The target is an RHS repeat protein from Xanthomonadaceae: MFRQFYDNGVVKRQQLSYDPQGRLVQVLQALPDNEWRVLETSTYDAAGRVTERRQYADDGTAKHIDVNHYDANGRLIDQLAYGIPQGGLDPQVDEEGNPLPDNGFEGLSLLTTTTYQQAGNTAIGYDSADRLRGYRYQVLRNEQGSGASSPDGYTHTYRTTYQGADSYLTSTVTGTSTNSNYKTSNSTSTYDVWGQLESVRERTPGTGVEDRVRIFSLDQAGNILRRTEGQSDQAKHLDGDVWLR

The starting binder is a 126-residue nanobody: QVQLQESGGGLVQAGGSLRLSCAASGGSLGPQQMAWFRQAPGKAREFAAGIDWEDGSTDYEDSVKGRFTISRDNAKNTMYLQMNSLKPEDTAVYYCAASTVYISRRFNKARYLQYWGKGTQVTVSS

The predicted pose of the binder on its target:
Amino acid sequence: MFRQFYDNGVVKRQQLSYDPQGRLVQVLQALPDNEWRVLETSTYDAAGRVTERRQYADDGTAKHIDVNHYDANGRLIDQLAYGIPQGGLDPQVDEEGNPLPDNGFEGLSLLTTTTYQQAGNTAIGYDSADRLRGYRYQVLRNEQGSGASSPDGYTHTYRTTYQGADSYLTSTVTGTSTNSNYKTSNSTSTYDVWGQLESVRERTPGTGVEDRVRIFSLDQAGNILRRTEGQSDQAKHLDGDVWLR
Amino acid sequence: QVQLQESGGGLVQAGGSLRLSCAASGGSLGPQQMAWFRQAPGKAREFAAGIDWEDGSTDYEDSVKGRFTISRDNAKNTMYLQMNSLKPEDTAVYYCAASTVYISRRFNKARYLQYWGKGTQVTVSS
């Protein structure tokens, strides 16, 4: 499949390739002289779930690789992000100049992990209703160009509690971090009868900052018809929303 | 970041024993998963044994199961490999490897370990 579009004064041409099951496996971008460059690849397991996605810079070098692992029930176990760390790529040779073994990540470094399941850790994983009760996000290395000022090697931990049944579900996510630049936070989401997000209340306990509340009016397809935003004691209708019918 | 130092390699006769050690130091995150890999001459580097640092669970490559025992000392950040009933086919450079993050029992895959030691030679004479 081919597509053509306009980007920053330049016409871009791309070729999209699919496997026999109709899943996108490759995006090529046209170069001068009838050459093509890989911009993105995607890899799938036997159940059709994406297991790897690779992204390439304009010069054809690898920029980012995402890896997903799933359990037998198709739930995420973890996600791994590989990229270029601050300070540039790690050496690809040992002290004597010999090539290091190829690990299949094209010289990129593991930057972050998100852990959704960990055996022996009761704070991380899914409950009996397949709802995520907690997860961990770890930053090993800050990414080049991210603007991060924090040292590497910190962990965010998220806990989720649930109230209600299939309809009118409420979830509360509490986030904490080993990085002192991040404050403890709480976010409570409510869902409508179709399981669509209806409201979010964000809290920052102990800061003196008032809660921020967002209330959504949605159609059956999940399009935002109206958004209301305000403080916890005086939720106000904000008429900045675009009405979609 | 994390530095790994192997020790305990050497020459041993078939049927003998060796104990390898790997000390981890440095880095702001301690080890979460550690493993031994080995590379025989002319062969690819292969998994031998691994240990989850948090719960102590272990995994072994089939050819070493029952002969090798991996263990850890959390206080010293040190992993050990007790190798018994050694065979000439166990001759290899043994590498210590580590991850400072949890990756879902993937420590038996070299591609998912971020830190590697320089290796220690184990030679088993017939």
């Amino acid at each position: 499949m081919f597509r053509q579009f306009y980007d920053n004064g330049v016409v871009k041409r791309q070729q999209l390739s699919y496997d026999p099951q109709g899943r996108l496996v490759q995006v090529l971008q046209a170069l001068p002289d009838n050459e093509w460059r890989v911009l993105e690849t995607s890899t799938y397991d036997a159940a059709g779930r994406v297991t790897e996605r690779r992204q390439y810079a304009d010069d054809g070098t690898a920029k980012h690789i995402d890896v997903n692992h799933y359990d037998a029930n198709g739930r995420l176990i973890d996600q791994l992000a590989y990229g270029i760390p601050q300070g540039g790529l790690d050496p690809q040779v040992d002290e004597e100049g010999n090539p290091l073994p190829d690990n299949g990540f094209e010289g990129l470094s593991l930057l972050t992990t998100t852990t959704y399941q960990q055996a022996g850790n009761t704070a991380i994983g899914y409950d009996s209703a397949d709802r995520l009760r907690g997860y961990r996000y770890q930053v090993l290395r800050n990414e080049q160009g991210s603007g991060a000022s924090s040292p590497d090697g910190y962990t965010h931990t998220y806990r989720t509690t649930y109230q209600g049944a299939d309809s009118y579900l409420t979830s509360t996510v509490t986030g904490t971090s080993t990085n002192s630049n991040y404050k403890t936070s709480n976010s409570t989401s409510t869902y409508d009868v179709w399981g669509q997000l209806e409201s979010v209340r964000e809290r920052t306990p102990g800061t003196g900052v008032e809660d921020r509340v967002r209330i959504f009016s949605l159609d059956q397809a999940g399009n935002i018809l109206r958004r209301t935003e305000g403080q916890s004691d005086q939720a106000k209708h904000l008429d900045g929303d675009v009405w979609l019918r | 970041q994390v530095q790994l130092q192997e020790s305990g390699g050497g020459l041993v006769q078939a049927g003998g024993s060796l104990r390898l050690s790997c000390a981890a130091s440095g880095g702001s995150l301690g080890p979460q998963q550690m493993a031994w890999f080995r590379q025989a001459p002319g062969k690819a580097r292969e998994f031998a044994a691994g240990i989850d640092w948090e719960d102590g669970s272990t995994d072994y490559e089939d050819s070493v199961k029952g002969r090798f025992t991996i263990s850890r000392d959390n206080a010293k950040n040190t992993m050990y490999l007790q190798m018994n009933s050694l065979k000439p086919e166990d001759t290899a450079v043994y590498y210590c490897a580590a991850s400072t993050v949890y990756i879902s029992r993937r420590f038996n895959k070299a591609r998912y370990l971020q830190y590697w030691g320089k290796g220690t030679q184990v030679t088993v004479s017939s």

The site spans several target strands and their neighbouring loops. The binder's CDR3 lies across the target's His69, Leu80, Thr113 and Thr115 and reaches a loop bearing Asn103 and Phe105. CDR1, CDR2 and the framework add further contacts. Residues are numbered sequentially along each chain, not by an antibody scheme. All structures and binding effects are computed rather than measured. Each round is compared with the parent, the best design up to that point.

## Round 1: Tyr102Val

The Tyr102Val variant's predicted affinity sinks far below the parent's. In the parent, this CDR3 tyrosine rests against the target's Thr115 and Gln118. With valine, no reliable binding arrangement emerges, suggesting that this version of the loop depends on the ring for support. The parent is retained.

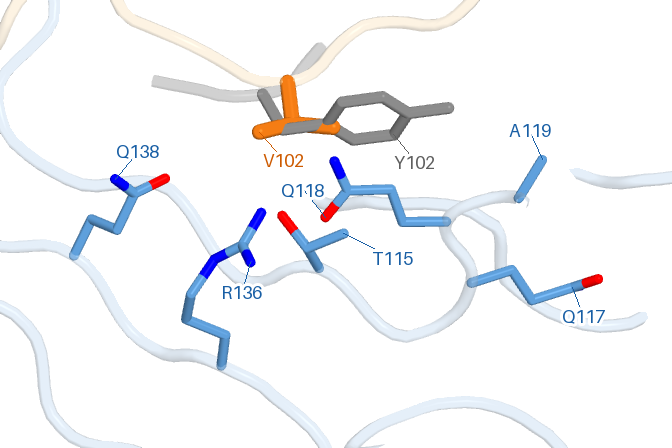
Tyr102Val near target Thr115, Gln118 and Gln138, with the old side chain in gray, the new one in orange and target residues in blue. Only one of the repeated predictions is pictured each time, with dashes for its possible hydrogen bonds; the text goes by what most predictions agree on, which may be fewer bonds.

## Round 2: Tyr112Thr

After Tyr112Thr in CDR3, the computed affinity is much lower. The tyrosine hydrogen-bonds to the target's His69 and nestles among His69, Leu80 and Phe105. Threonine keeps a hydroxyl but probably lacks the reach and surface to do either job. The variant cannot be placed with confidence and is set aside.

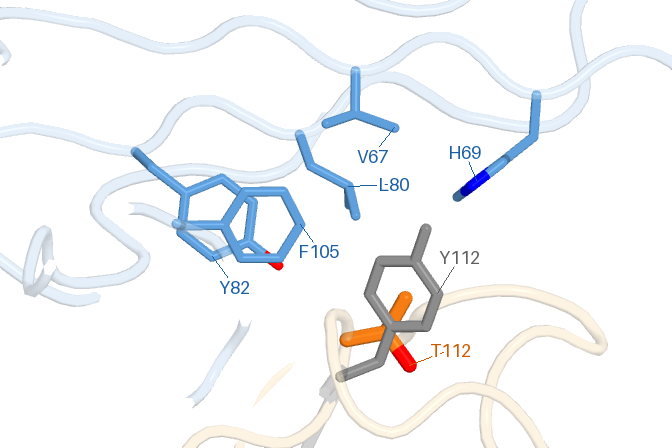
Tyr112Thr beside target His69, Leu80 and Phe105.

## Round 3: Gln32Tyr

Here Gln32Tyr in CDR1 is examined, and it is predicted to enhance binding. The glutamine has no persistent contact, whereas the tyrosine grazes the target's Gln138. Binder Lys118 also settles against target Glu95, its salt-bridge partner. These modest changes do not clearly explain the gain. The variant becomes the parent.

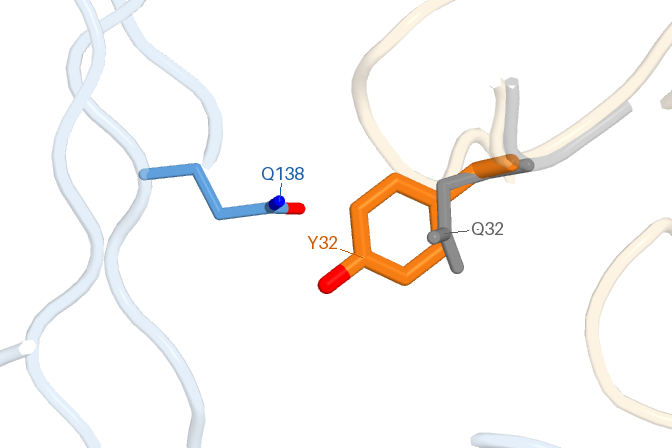
Gln32Tyr beside target Gln138.

## Round 4: Tyr102Ala

Tyr102Ala is predicted to render the binder far less potent at binding the target. The parent's tyrosine touches target Thr115 and Gln118, while its backbone hydrogen-bonds to Gln138. Alanine could in principle keep a backbone bond, yet no dependable complex results, so the ring appears necessary in this parent. Tyrosine stays.

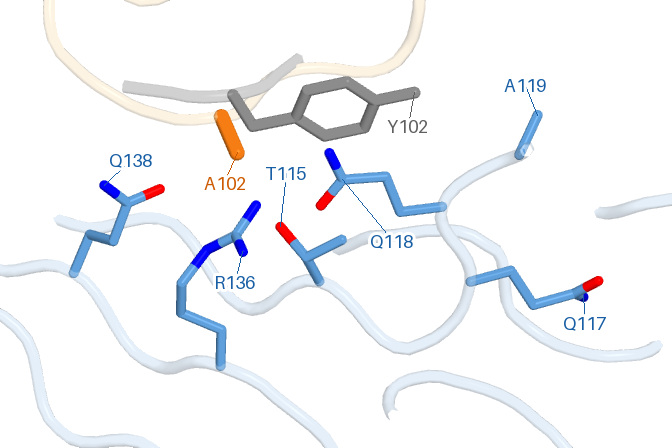
Tyr102Ala, superimposed on the parent's pose, near target Thr115, Gln118 and Gln138.

## Round 5: Ser28Val, Arg105Phe and Tyr112Glu

The binder with Ser28Val, Arg105Phe and Tyr112Glu is expected to bind far less avidly than the parent. Beforehand, Ser28 in CDR1 hydrogen-bonds to the backbone of target Gly153, Arg105 in CDR3 has no stable partner, and Tyr112 meets target His69, Leu80 and Phe105. Afterwards, the binder's placement is uncertain. Valine cannot supply serine's bond, and glutamate brings charge to a largely nonpolar patch, but the effects cannot be separated. None is kept.

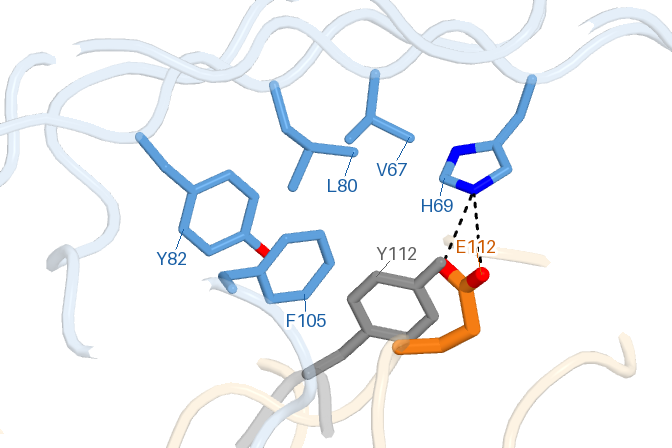
Tyr112Glu beside target His69, Leu80 and Phe105.

## Round 6: Tyr112Ile

The Tyr112Ile variant's modelled affinity falls far below the parent's, and no convincing bound position is found. Isoleucine is nonpolar, like the target's Leu80 and Phe105, but offers neither a flat ring nor a hydroxyl for His69. Hydrophobicity alone seems insufficient, and the parent stands.

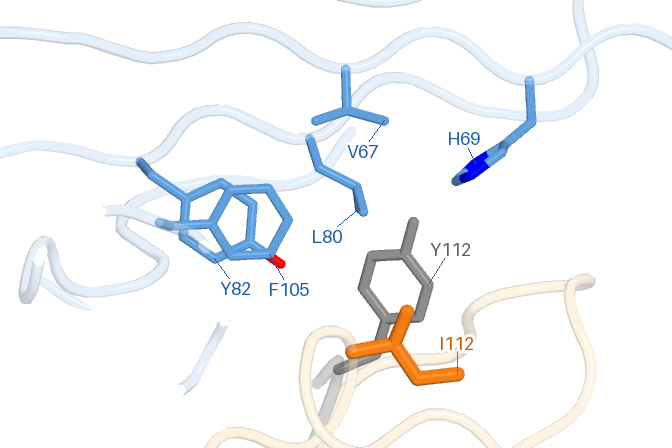
Tyr112Ile among target Val67, His69, Leu80 and Phe105.

## Round 7: Tyr102Glu

After Tyr102Glu, the predicted affinity is much lower. A flexible, charged side chain replaces the ring that lies against target Thr115 and Gln118. The target's nearby Arg136 might seem a partner for a carboxylate, but no reliable complex supports such a pairing. The substitution is dropped.

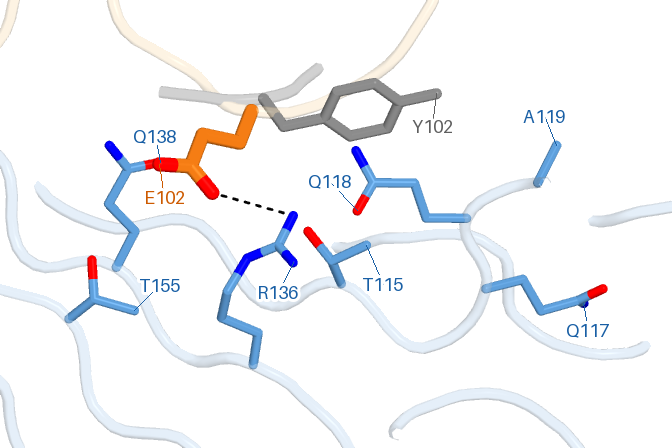
Tyr102Glu near target Thr115, Gln118 and Arg136.

## Round 8: Leu29Gln

This round examines Leu29Gln in CDR1, which diminishes predicted binding. Leucine leans on the target's Gly153, whereas glutamine hydrogen-bonds to Gln138. Binder Lys118 also loses its close packing with target Glu95. In this setting, the new bond may not repay the lost packing and the cost of removing water from an amide. Leucine is retained.

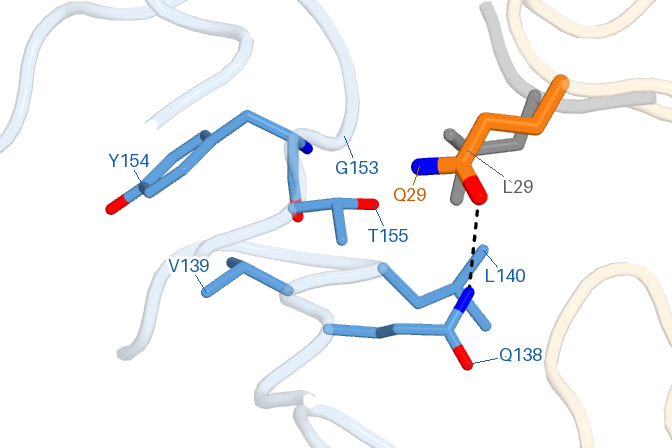
Leu29Gln near target Gln138 and Gly153.

## Round 9: Val101Ala, Arg105Gly and Arg106Tyr

Together, the CDR3 substitutions Val101Ala, Arg105Gly and Arg106Tyr are predicted to make the nanobody a more potent binder. Ala101 keeps valine's contact with target Thr113 and touches Leu140 in place of Gln138. Position 105 has no lasting contact before or after. Tyr106 rests on target His69, which Arg106 does not steadily engage in this parent.

Framework residues Arg45 and Lys118 lose their packing against target Pro101 and Glu95, respectively. The new aromatic contact may outweigh these losses, and glycine may let the loop relax, but no single substitution can be credited. All three pass into the new parent.

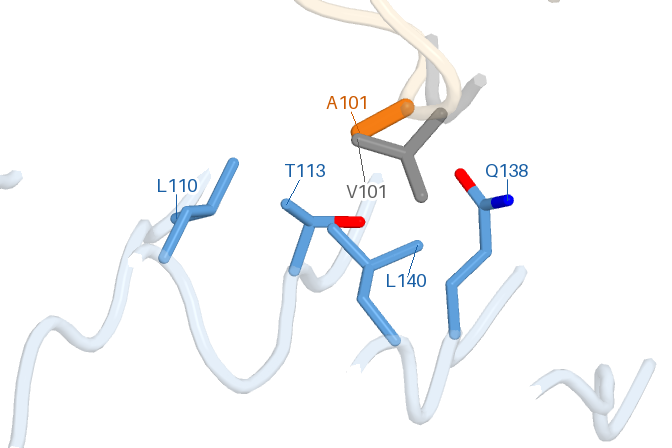
Val101Ala near target Thr113, Gln138 and Leu140.

## Round 10: Tyr106Phe

The binder with Tyr106Phe is expected to bind about as avidly as the parent. Either ring lies against the target's His69, which suggests that the hydroxyl contributes little in this parent. Tyrosine remains.

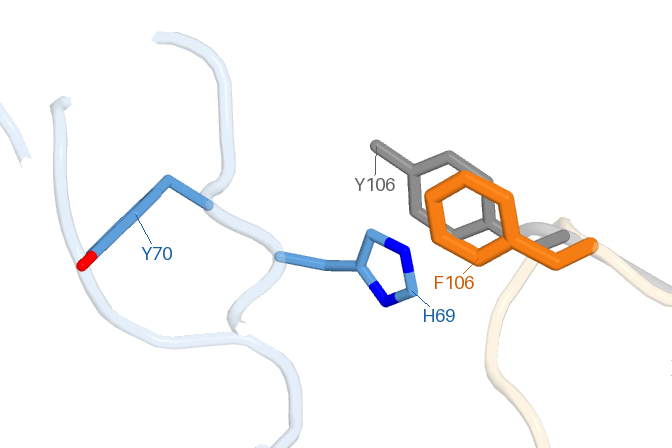
Tyr106Phe beside target His69 and Tyr70.

## Round 11: Tyr102Met, Ser104Arg and Arg111Thr

With Tyr102Met, Ser104Arg and Arg111Thr, all in CDR3, computed affinity drops below the parent's, and the binder shifts on the target. Met102 leaves target Thr115 and Gln118 to lie against Arg136 and Gln138. Arg104 forfeits serine's hydrogen bonds to target Asp78 and Gln117 and only brushes Gln118. Thr111 stays by target Asn103 and Phe105 and adds contacts with Tyr82 and Gly104.

Elsewhere, binder Tyr106 gains a hydrogen bond to target Asp78, but Glu54 in CDR2 loses its bond to target Gln118 and its salt bridge with Arg136. So broad a rearrangement cannot be traced to one substitution. The parent is unchanged.

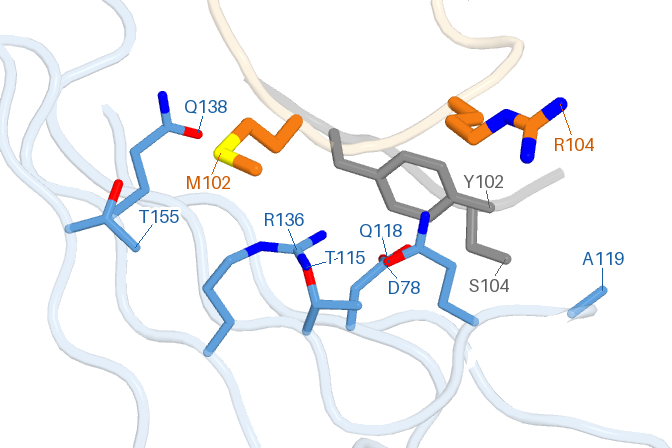
Tyr102Met and Ser104Arg near target Asp78, Gln118, Arg136 and Gln138.

## Round 12: Leu29Gln

After Leu29Gln on the current parent, predicted affinity is about the same. Glutamine now rests on the target's Gly153 just as leucine does, which may explain why the penalty of round 8 is absent. Leucine is kept.

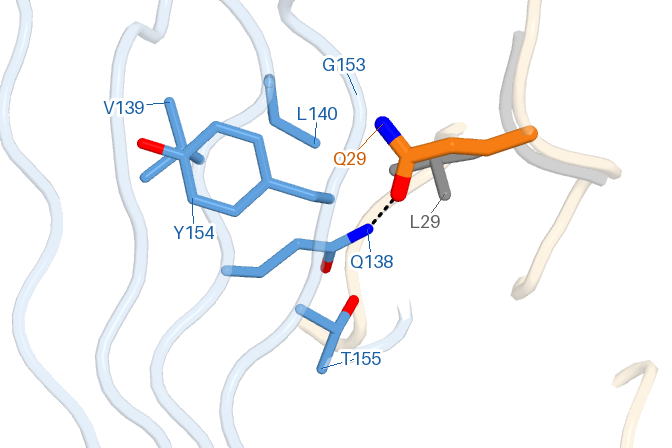
Leu29Gln beside target Gln138, Gly153 and Tyr154.

## Round 13: Arg111Leu

Here Arg111Leu is examined, and modelled binding is greatly diminished. Leucine preserves the packing against target Asn103 and Phe105 but cannot donate arginine's hydrogen bond to the Asn103 backbone. The backbone of binder Ser104 also loses its bond to target Asp78. Arginine's polar end thus appears valuable despite the like charge of the target's Arg54 nearby, and arginine stays.

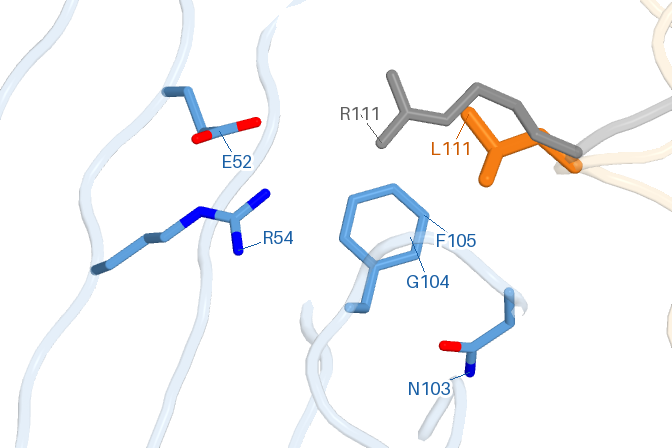
Arg111Leu near target Glu52, Arg54, Asn103 and Phe105.

## Round 14: Tyr102Ala

Tyr102Ala, applied to the current parent, is predicted to render the binder more potent. The ring's contacts with target Thr115 and Gln118 disappear, but Ala102 touches Arg136, and its backbone hydrogen-bonds to Thr115 as well as Gln138. Binder Ile103 now meets target Thr113, and Tyr106 gains hydrogen bonds to target His69 and Asp78. In exchange, binder Ala101 loses its packing and Ser104 its bond to Asp78.

The same substitution is strongly unfavorable in round 4, and the two parents differ only by the substitutions of round 9. Those plausibly let the loop seat itself differently once the ring is removed. Ala102 is carried forward.

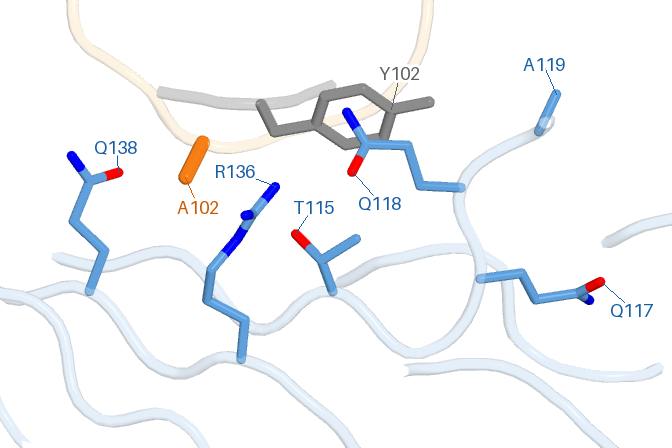
Tyr102Ala near target Thr115, Arg136 and Gln138.

## Round 15: Ala102Val

The binder with Ala102Val is expected to bind much less avidly than the parent. Valine keeps the backbone bonds but touches target Gln118 instead of Arg136. Although binder Ala101 and Gln114 gain packing, Ile103 leaves target Thr113, and Tyr106 loses its bonds to His69 and Asp78. Branching next to the backbone may fit this position poorly, consistent with round 1. Alanine remains.

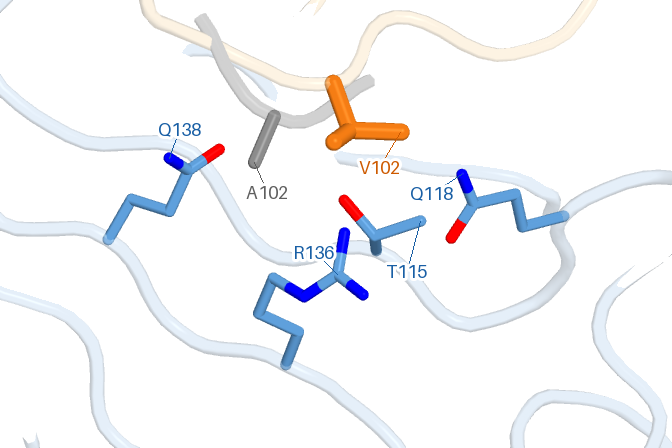
Ala102Val among target Thr115, Gln118, Arg136 and Gln138.

## Round 16: Tyr112Met

The Tyr112Met variant's predicted affinity sinks far below the parent's. Methionine still touches target His69 but loses the hydrogen bond and the contacts with Leu80 and Phe105. Neighbouring binder Arg111 also lets go of target Asn103, suggesting that the ring helps organize this part of CDR3. The parent is retained.

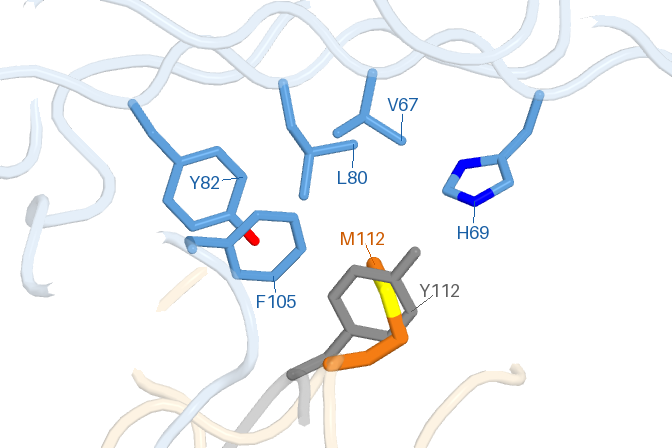
Tyr112Met beside target His69, Leu80 and Phe105.

## The resulting design

The best design overall is that of round 14: QVQLQESGGGLVQAGGSLRLSCAASGGSLGPYQMAWFRQAPGKAREFAAGIDWEDGSTDYEDSVKGRFTISRDNAKNTMYLQMNSLKPEDTAVYYCAASTAAISGYFNKARYLQYWGKGTQVTVSS

It carries Gln32Tyr, Val101Ala, Tyr102Ala, Arg105Gly and Arg106Tyr. Its predicted binding is far better than the starting nanobody's, although confidence in the modelled interface is moderate.

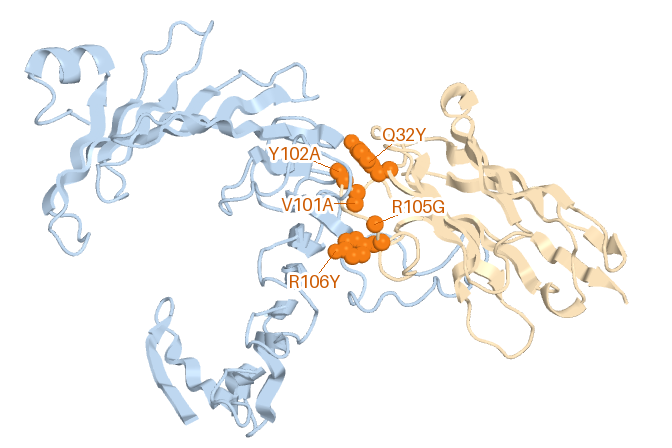
The final complex, with the target in pale blue, the binder in pale orange and side chains that differ from the start as orange spheres.

The predictions favor an interface carried by CDR3. Binder position 112 calls for tyrosine against target His69, Leu80 and Phe105, and position 111 for arginine, which bonds to the target's Asn103 backbone and pairs with Glu52. An aromatic ring at 106 suits target His69, and in the final design this tyrosine also hydrogen-bonds to His69 and Asp78. Position 102 depends on its neighbours: tyrosine is favored in the original loop, but alanine once Ala101, Gly105 and Tyr106 are present.

Around this core, the binder's Tyr32 is favored over glutamine, Leu29 covers target Gly153, and Glu54 and Lys118 form salt bridges with target Arg136 and Glu95. The predictions argue against nonaromatic replacements at 112, leucine at 111, and valine or glutamate at 102, and against removing the ring at 102 from an otherwise unchanged CDR3.